# Mutating a nanobody against a DUF1871 domain-containing protein

The target is a DUF1871 domain-containing protein from Prevotellaceae.

Target sequence: MKEFYKRINLILANWNPLSIPKNTAEVEYLHYIPIIISLCNSKKKLESYLIKISLEMGLPRNKRLLKEISRIVNDIIKESLEQK

Starting nanobody, numbered sequentially rather than by an antibody scheme: QVQLQESGGGLVQSGGSLRLSCAASRNNIRYYVMGWYRQAPGNQRELVASINIKGRTDYVDSVKGRFTISRDIAENTVYLQMNSLNPEDTAVYYCKGARLRSGILLKYWGKGTQVTVSS

Co-folded model of the target and the binder:
Amino acid sequence: MKEFYKRINLILANWNPLSIPKNTAEVEYLHYIPIIISLCNSKKKLESYLIKISLEMGLPRNKRLLKEISRIVNDIIKESLEQK
Amino acid sequence: QVQLQESGGGLVQSGGSLRLSCAASRNNIRYYVMGWYRQAPGNQRELVASINIKGRTDYVDSVKGRFTISRDIAENTVYLQMNSLNPEDTAVYYCKGARLRSGILLKYWGKGTQVTVSS
């Protein structure tokens, strides 16, 4: 669980949709992780959640955002399948 | 207290242009993702343009090429240049600032400015 949490944080910080400084990015997205973990068993629910929080952060719903979110969802699900 | 104030709305003919301004009074916009939203009657409020803390701009596809978001850090003001307006652009336009700080998403809204595009 702690290692999975760290791997999700790395995915979010590398994505860094708000373009915040890297050291800050490694701590500012942490609060999304508990919900992300709770949704990992459904690609559709996880995608919907990531779209929702992106819009709240001020990212427009466009082709670029949806492509980025699809990639992030796939990365998160891959990590969740490797969780023991 | 209002932290964001929009101006520049009004009535314009189809094909015309308007420039919206959003002045921030308490918070330095350098640290915020700034955005313009719009809401027409019967529709959900929609984000149409944003400018992030590094100055990168982004748009919904329906306004790309017609609308330009920009900012002036020294004046602490965000702008939306709207060209080639059509009646479907009629809406109340809202300015919003968002910032992650200490794990909390801080959000601030303006009161809105009406844009009406006549045919």
């Amino acid at each position: 669980m702690k290692e999975f949490y760290k791997r999700i944080n790395l995915i979010l910080a590398n994505w860094n949709p708000l373009s915040i400084p890297k050291n800050t990015a490694e701590v500012e997205y942490l609060h999304y992780i508990p919900i992300i973990i709770s949704l990992c068993n459904s690609k559709k629910k996880l995608e919907s959640y990531l779209i929702k929080i992106s819009l709240e952060m001020g990212l427009p719903r466009n082709k670029r955002l949806l492509k980025e979110i699809s990639r992030i969802v796939n990365d998160i699900i891959k990590e969740s399948l490797e969780q023991k | 207290q209002v932290q964001l104030q929009e101006s520049g709305g009004g009535l314009v003919q189809s094909g015309g242009s308007l420039r919206l301004s959003c002045a921030a009074s308490r918070n330095n916009i350098r640290y915020y993702v700034m955005g313009w939203y719009r809401q027409a009657p019967g529709n959900q409020r929609e984000l149409v343009a944003s400018i992030n803390i590094k100055g990168r701009t982004d748009y919904v596809d329906s306004v790309k090429g017609r609308f330009t978001i920009s900012r002036d850090i020294a004046e602490n003001t965000v702008y939306l240049q709207m060209n080639s307006l059509n009646p479907e652009d009629t809406a109340v336009y809202y300015c919003k600032g968002a910032r992650l700080r200490s794990g909390i998403l801080l959000k601030y809204w303006g009161k809105g400015t009406q844009v009406t595009v006549s045919s």

All structures and binding outcomes here are computed, not measured.

## R56E+D58W+L100F

Would I regret ordering a binder with R56E+D58W+L100F?

Prediction: Probably; binding gets much worse.

In the parent sequence, CDR2 residue R56 lies near the target's like-charged R64, while D58 salt-bridges to that arginine and contacts target P60 and N62. In CDR3, L100 packs against target L18, E28 and Y29. The candidate has no reliable pose, and no single mutation can be blamed.

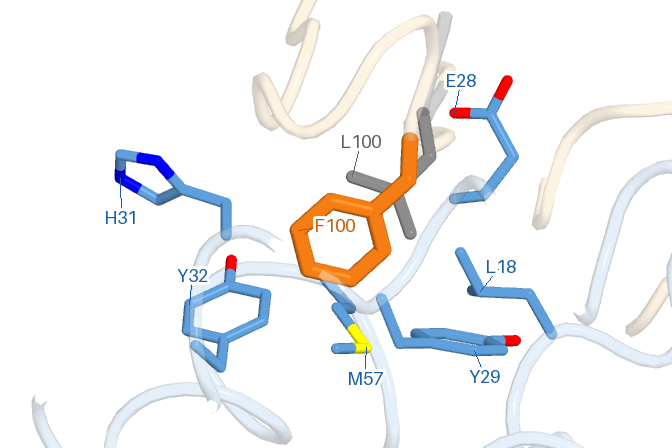
L100F near target L18, E28 and Y29, with the old side chain gray, the new one orange and target residues blue. Only one of the repeated predictions is pictured each time, with dashes for its possible hydrogen bonds; some don't hold up in repeat predictions, and the text doesn't count them.

## S50N

S50N: keep or toss, binding-wise?

Prediction: Toss; binding worsens sharply.

Binder S50, in CDR2, hydrogen-bonds to the backbone of target G58 and rests against P60. With asparagine, no convincing complex emerges. The larger amide may not fit so close to this target loop.

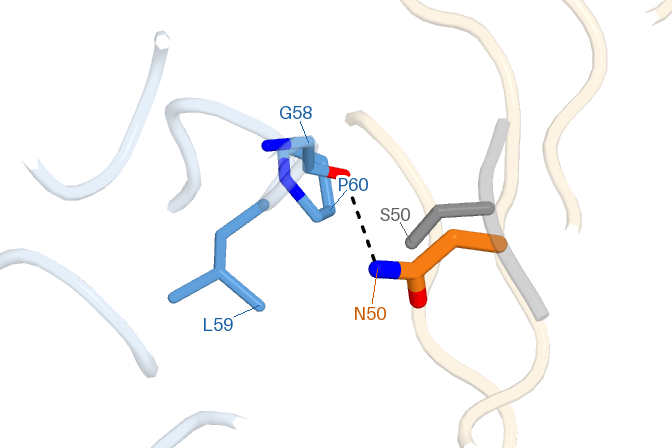
S50N beside target G58, L59 and P60.

## L100R

Does L100R impair binding to the target?

Prediction: Yes, severely.

Arginine might seem a partner for target E28, but the leucine it replaces also lies against L18 and Y29. The pose becomes uncertain, suggesting that this partly hydrophobic site suits a nonpolar side chain.

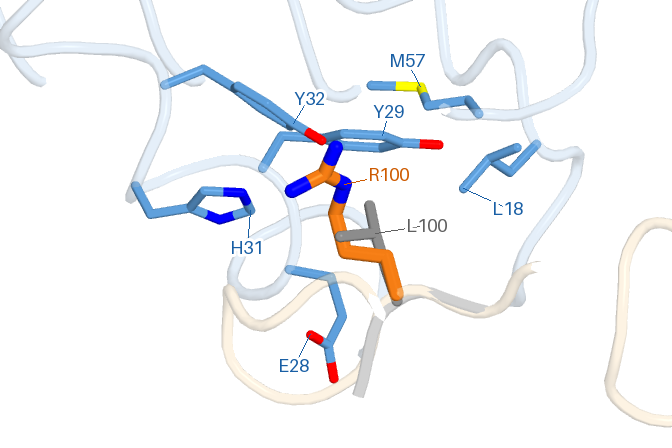
L100R laid onto the parent's pose, near target L18, E28 and Y29.

## V33L+S102G+K107H

Is V33L+S102G+K107H an order I'd regret?

Prediction: No, it improves binding.

In CDR1, V33 touches only target G58, whereas leucine also reaches L18. In CDR3, G102 keeps serine's backbone hydrogen bond to target E28, and H107 gives up lysine's faint contact with target E56. Binder R56 also gains a salt bridge to target E68. The added hydrophobic contact may help, but the mutations cannot be credited separately. All three enter the parent sequence.

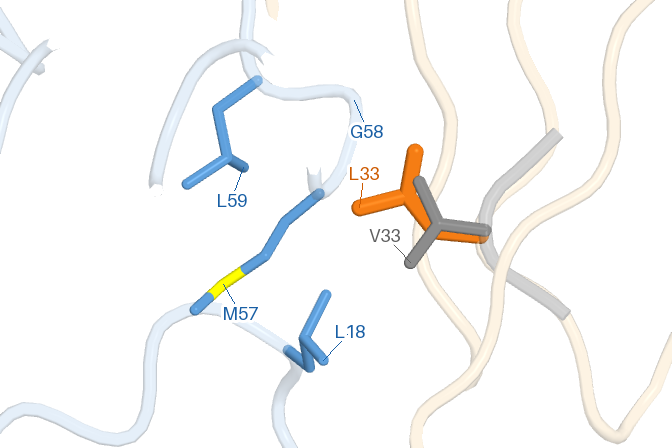
V33L near target L18 and G58.

## S50G

Keep or toss S50G?

Prediction: Toss; binding is far weaker.

Glycine removes the hydroxyl that bonds to the backbone of target G58, and the candidate finds no dependable pose. Since asparagine also fares badly, serine's size and fit may matter as much as its hydrogen bond.

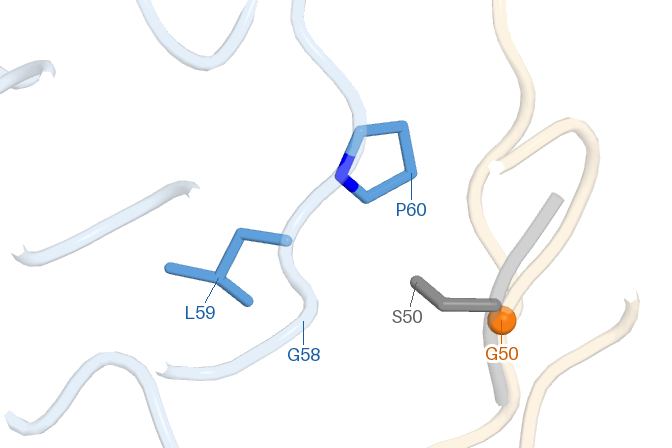
S50G beside target G58, L59 and P60.

## N52F

Does N52F weaken binding?

Prediction: Yes, binding is impaired.

Binder N52, in CDR2, hydrogen-bonds to target S19. Phenylalanine instead packs against target L18 and L59, while binder I53 and K54 lose contact with S19, and R56 with target R64. The ring may gain its contacts by displacing its own loop.

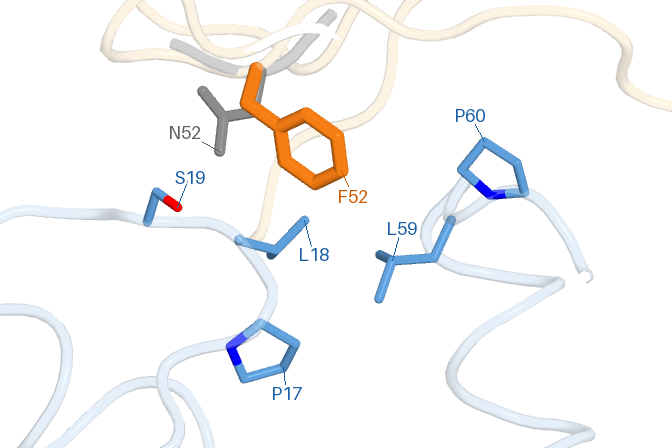
N52F near target L18, S19 and L59.

## L100T

Would I be sorry to order L100T?

Prediction: Probably; binding drops steeply.

Threonine touches and hydrogen-bonds to target E28 but loses leucine's contacts with L18 and Y29. A polar bond appears to be poor compensation for that hydrophobic reach.

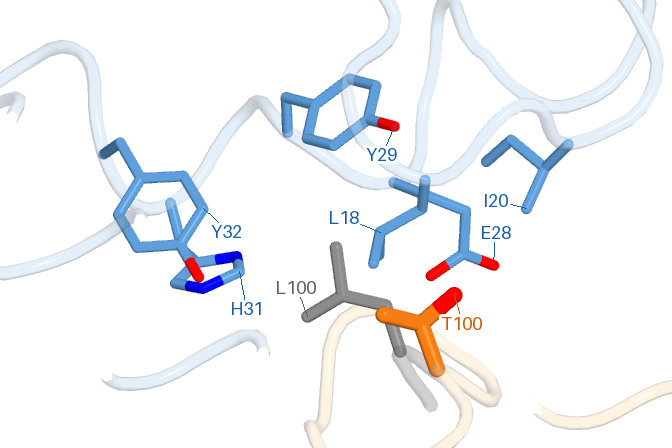
L100T near target L18, E28 and Y29.

## G102A

G102A: keep or toss?

Prediction: Toss; binding worsens.

Both residues make the same backbone hydrogen bond to target E28, so the contacts do not explain the result. Glycine may let CDR3 adopt a shape that a side chain hinders.

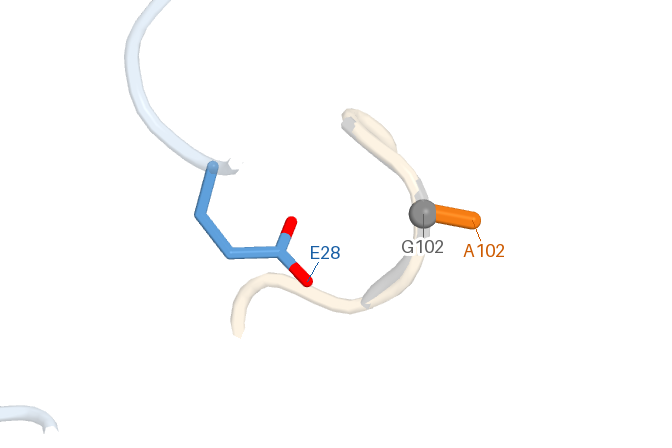
G102A beside target E28.

## N52L

Does N52L impair binding?

Prediction: Yes, it does.

Like phenylalanine, leucine trades the hydrogen bond to target S19 for packing against L18 and L59. Binder I53 again loses touch with S19, suggesting that a nonpolar residue here unsettles its neighbour.

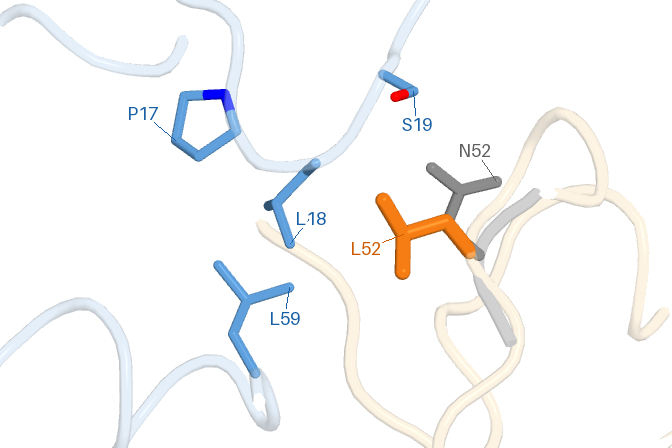
N52L near target L18, S19 and L59.

## D58Q

Is D58Q something I'd regret ordering?

Prediction: Probably; binding gets worse.

Glutamine stays against target P60 but exchanges the R64 salt bridge for a hydrogen bond to N62. Binder L100 gains target Y32, while framework residue L47 and S50 lose their contacts with target G58, and R56 stops packing against target R64. With so much shifting, the loss cannot be pinned on charge alone.

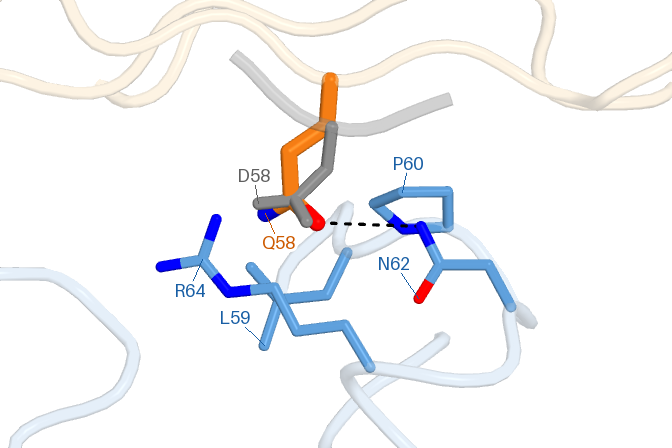
D58Q near target P60, N62 and R64.

## N52T

For binding, is N52T one to keep or toss?

Prediction: Toss; binding declines.

Threonine preserves a hydrogen bond to target S19 and adds contact with L18, yet binder I53 still loses S19. All three replacements share that loss, so asparagine may serve to position the loop as well as to bond.

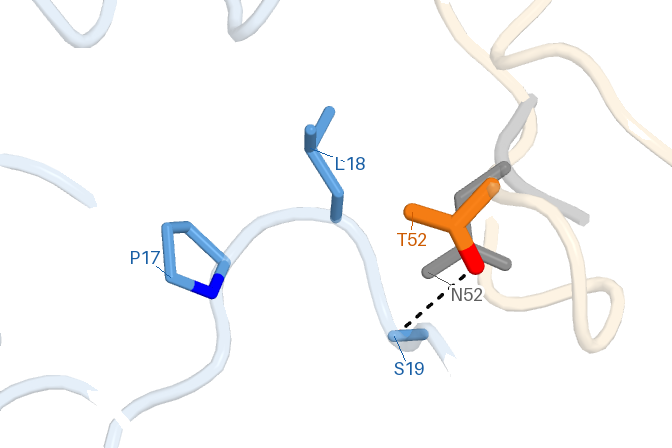
N52T near target L18 and S19.

## I53G

Does I53G hurt binding?

Prediction: Yes, binding is weakened.

Binder I53, in CDR2, lies against target S19 and I20, whereas glycine only grazes L18. This target loop seems to need a side chain to cover it.

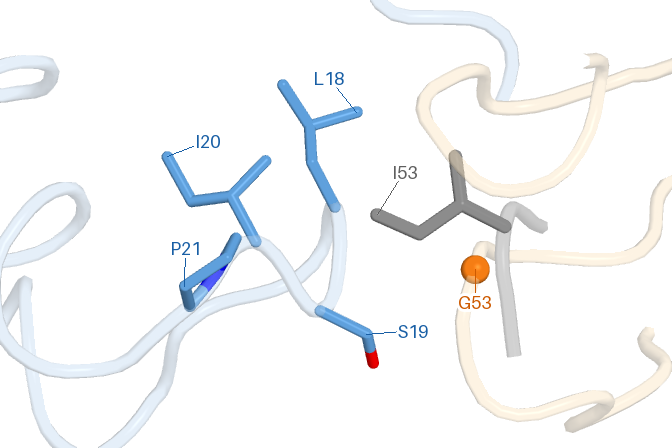
I53G near target L18, S19 and I20.

## I53Y

Would I regret ordering I53Y?

Prediction: Not really; binding is about the same.

Tyrosine covers target L18, S19 and I20, and its backbone hydrogen-bonds to that of L18. Binder N52 gains contacts with target P17 and L18, but K96 loses its hydrogen bond to the backbone of target E56. Gains and losses may cancel, and the parent sequence retains I53.

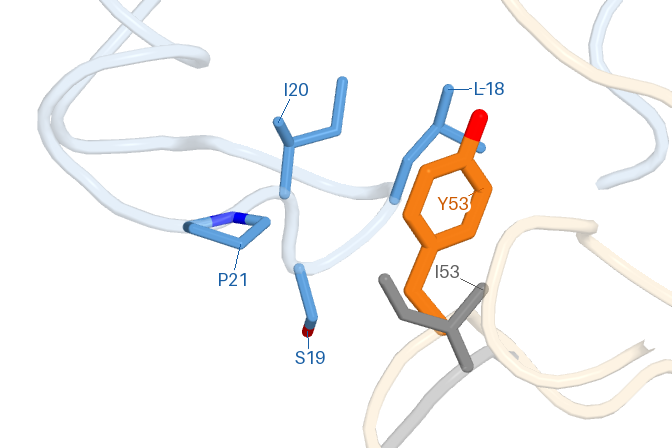
I53Y near target L18, S19 and I20.

## L33I+R56Y+Y59I

L33I+R56Y+Y59I: keep or toss?

Prediction: Toss; binding worsens greatly.

In the parent sequence, L33 touches target L18 and G58, R56 lies against target R64 and salt-bridges to E68, and the backbone of Y59, in CDR2, bonds to target N62. The candidate yields no trustworthy pose. Altered branching at 33 or the lost charge at 56 could matter, but no mutation is tested alone.

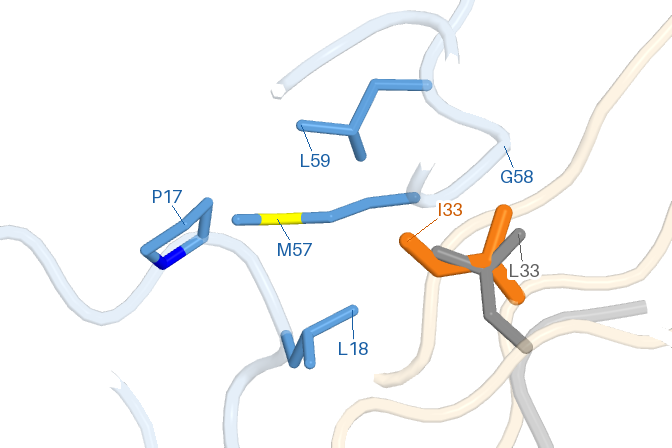
L33I near target L18 and G58.

## L33D

Does L33D impair binding?

Prediction: Yes, drastically.

Aspartate puts a charge where leucine meets target L18 and G58, and the complex can no longer be placed with confidence. Burying a carboxylate against this largely nonpolar surface is probably costly.

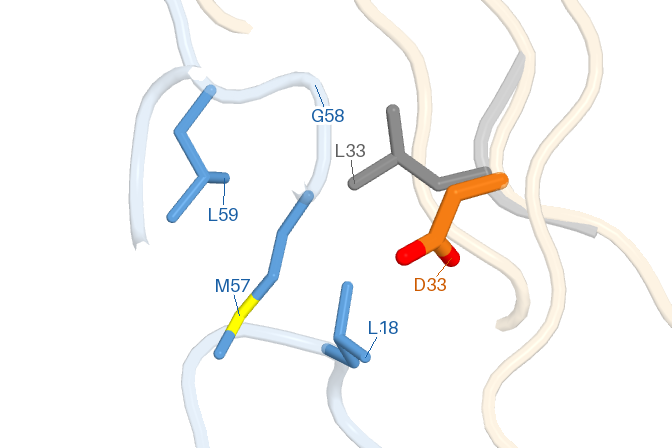
L33D laid onto the parent's pose, near target L18 and G58.

## D58W

Is D58W a mutation I'd regret ordering?

Prediction: No, it improves binding greatly.

Tryptophan gives up the salt bridge to target R64 and keeps the contact with P60. In CDR3, A98 gains target M57 and L100 gains Y32. Meanwhile, binder L47 loses target G58 and L59, and S50 loses its hydrogen bond to G58.

Glutamine also forfeits the salt bridge and the S50 bond, so the difference plausibly comes from a broad aromatic ring resting on proline. The result also casts suspicion on R56E or L100F in the first candidate, although that one has a different parent. D58W joins the parent sequence.

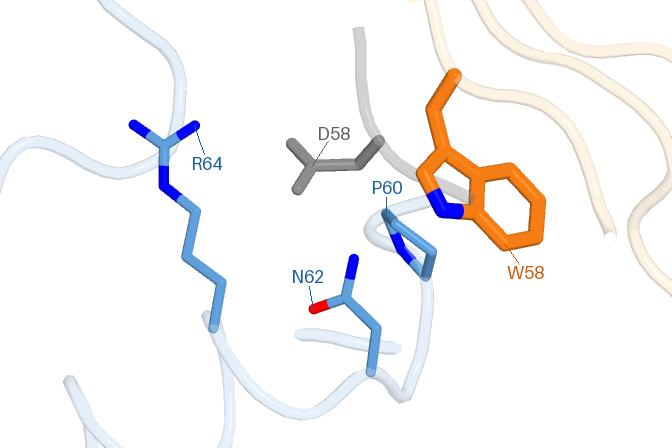
D58W near target P60, N62 and R64.

## R101E

R101E: keep or toss, binding-wise?

Prediction: Toss; binding is much poorer.

Binder R101, in CDR3, only brushes target E28, yet glutamate leaves the candidate without a credible pose. Repulsion from E28, which bonds to the backbone of this same loop, is a possible cause.

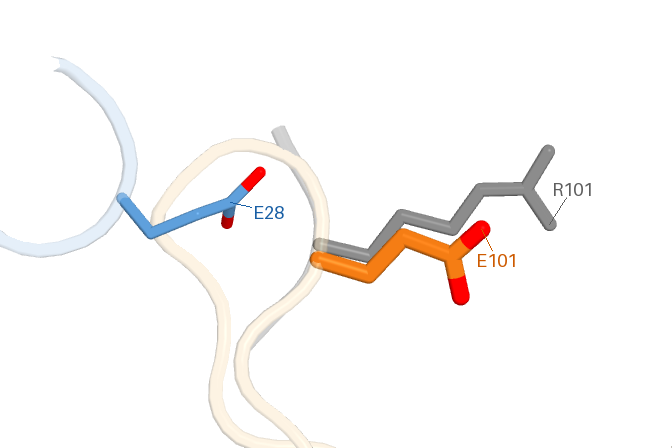
R101E beside target E28.

## The resulting design

The best design carries V33L+D58W+S102G+K107H. It has a confidently modelled interface and is predicted to bind far better than the starting nanobody.

Final sequence: QVQLQESGGGLVQSGGSLRLSCAASRNNIRYYLMGWYRQAPGNQRELVASINIKGRTWYVDSVKGRFTISRDIAENTVYLQMNSLNPEDTAVYYCKGARLRGGILLHYWGKGTQVTVSS

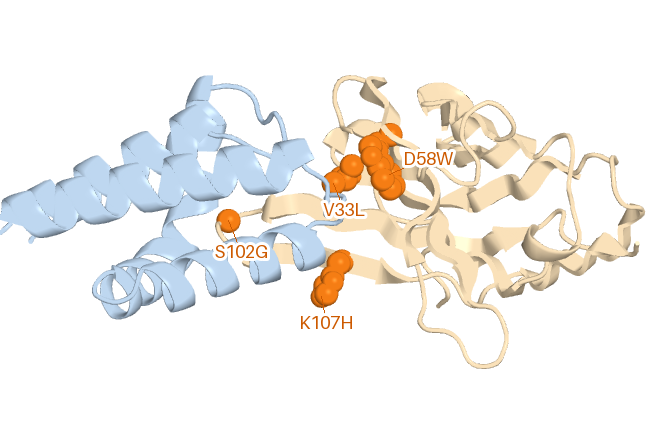
The whole final complex, with the target pale blue, the binder pale orange and side chains that differ from the start as orange spheres.

## What this target wants from a binder

The predictions favor nonpolar side chains at the main contact points. Binder L33 meets target L18, G58 and L59; W58 and L47 rest on P60; and L100 spans L18, I20, E28, Y29 and Y32. Binder A98 and L105 cover target M57. Backbone hydrogen bonds complete the interface, from binder G102 and G103 to target E28, and from binder K96 to the main chain of target E56.

Around these contacts, the predictions favor serine at binder position 50 and asparagine at 52, although neither keeps its hydrogen bond in the final model. They also favor isoleucine or tyrosine at 53 and glycine over alanine at 102. They argue against aspartate at 33, glycine at 53, glutamine at 58, charged or small polar residues at 100, and glutamate at 101.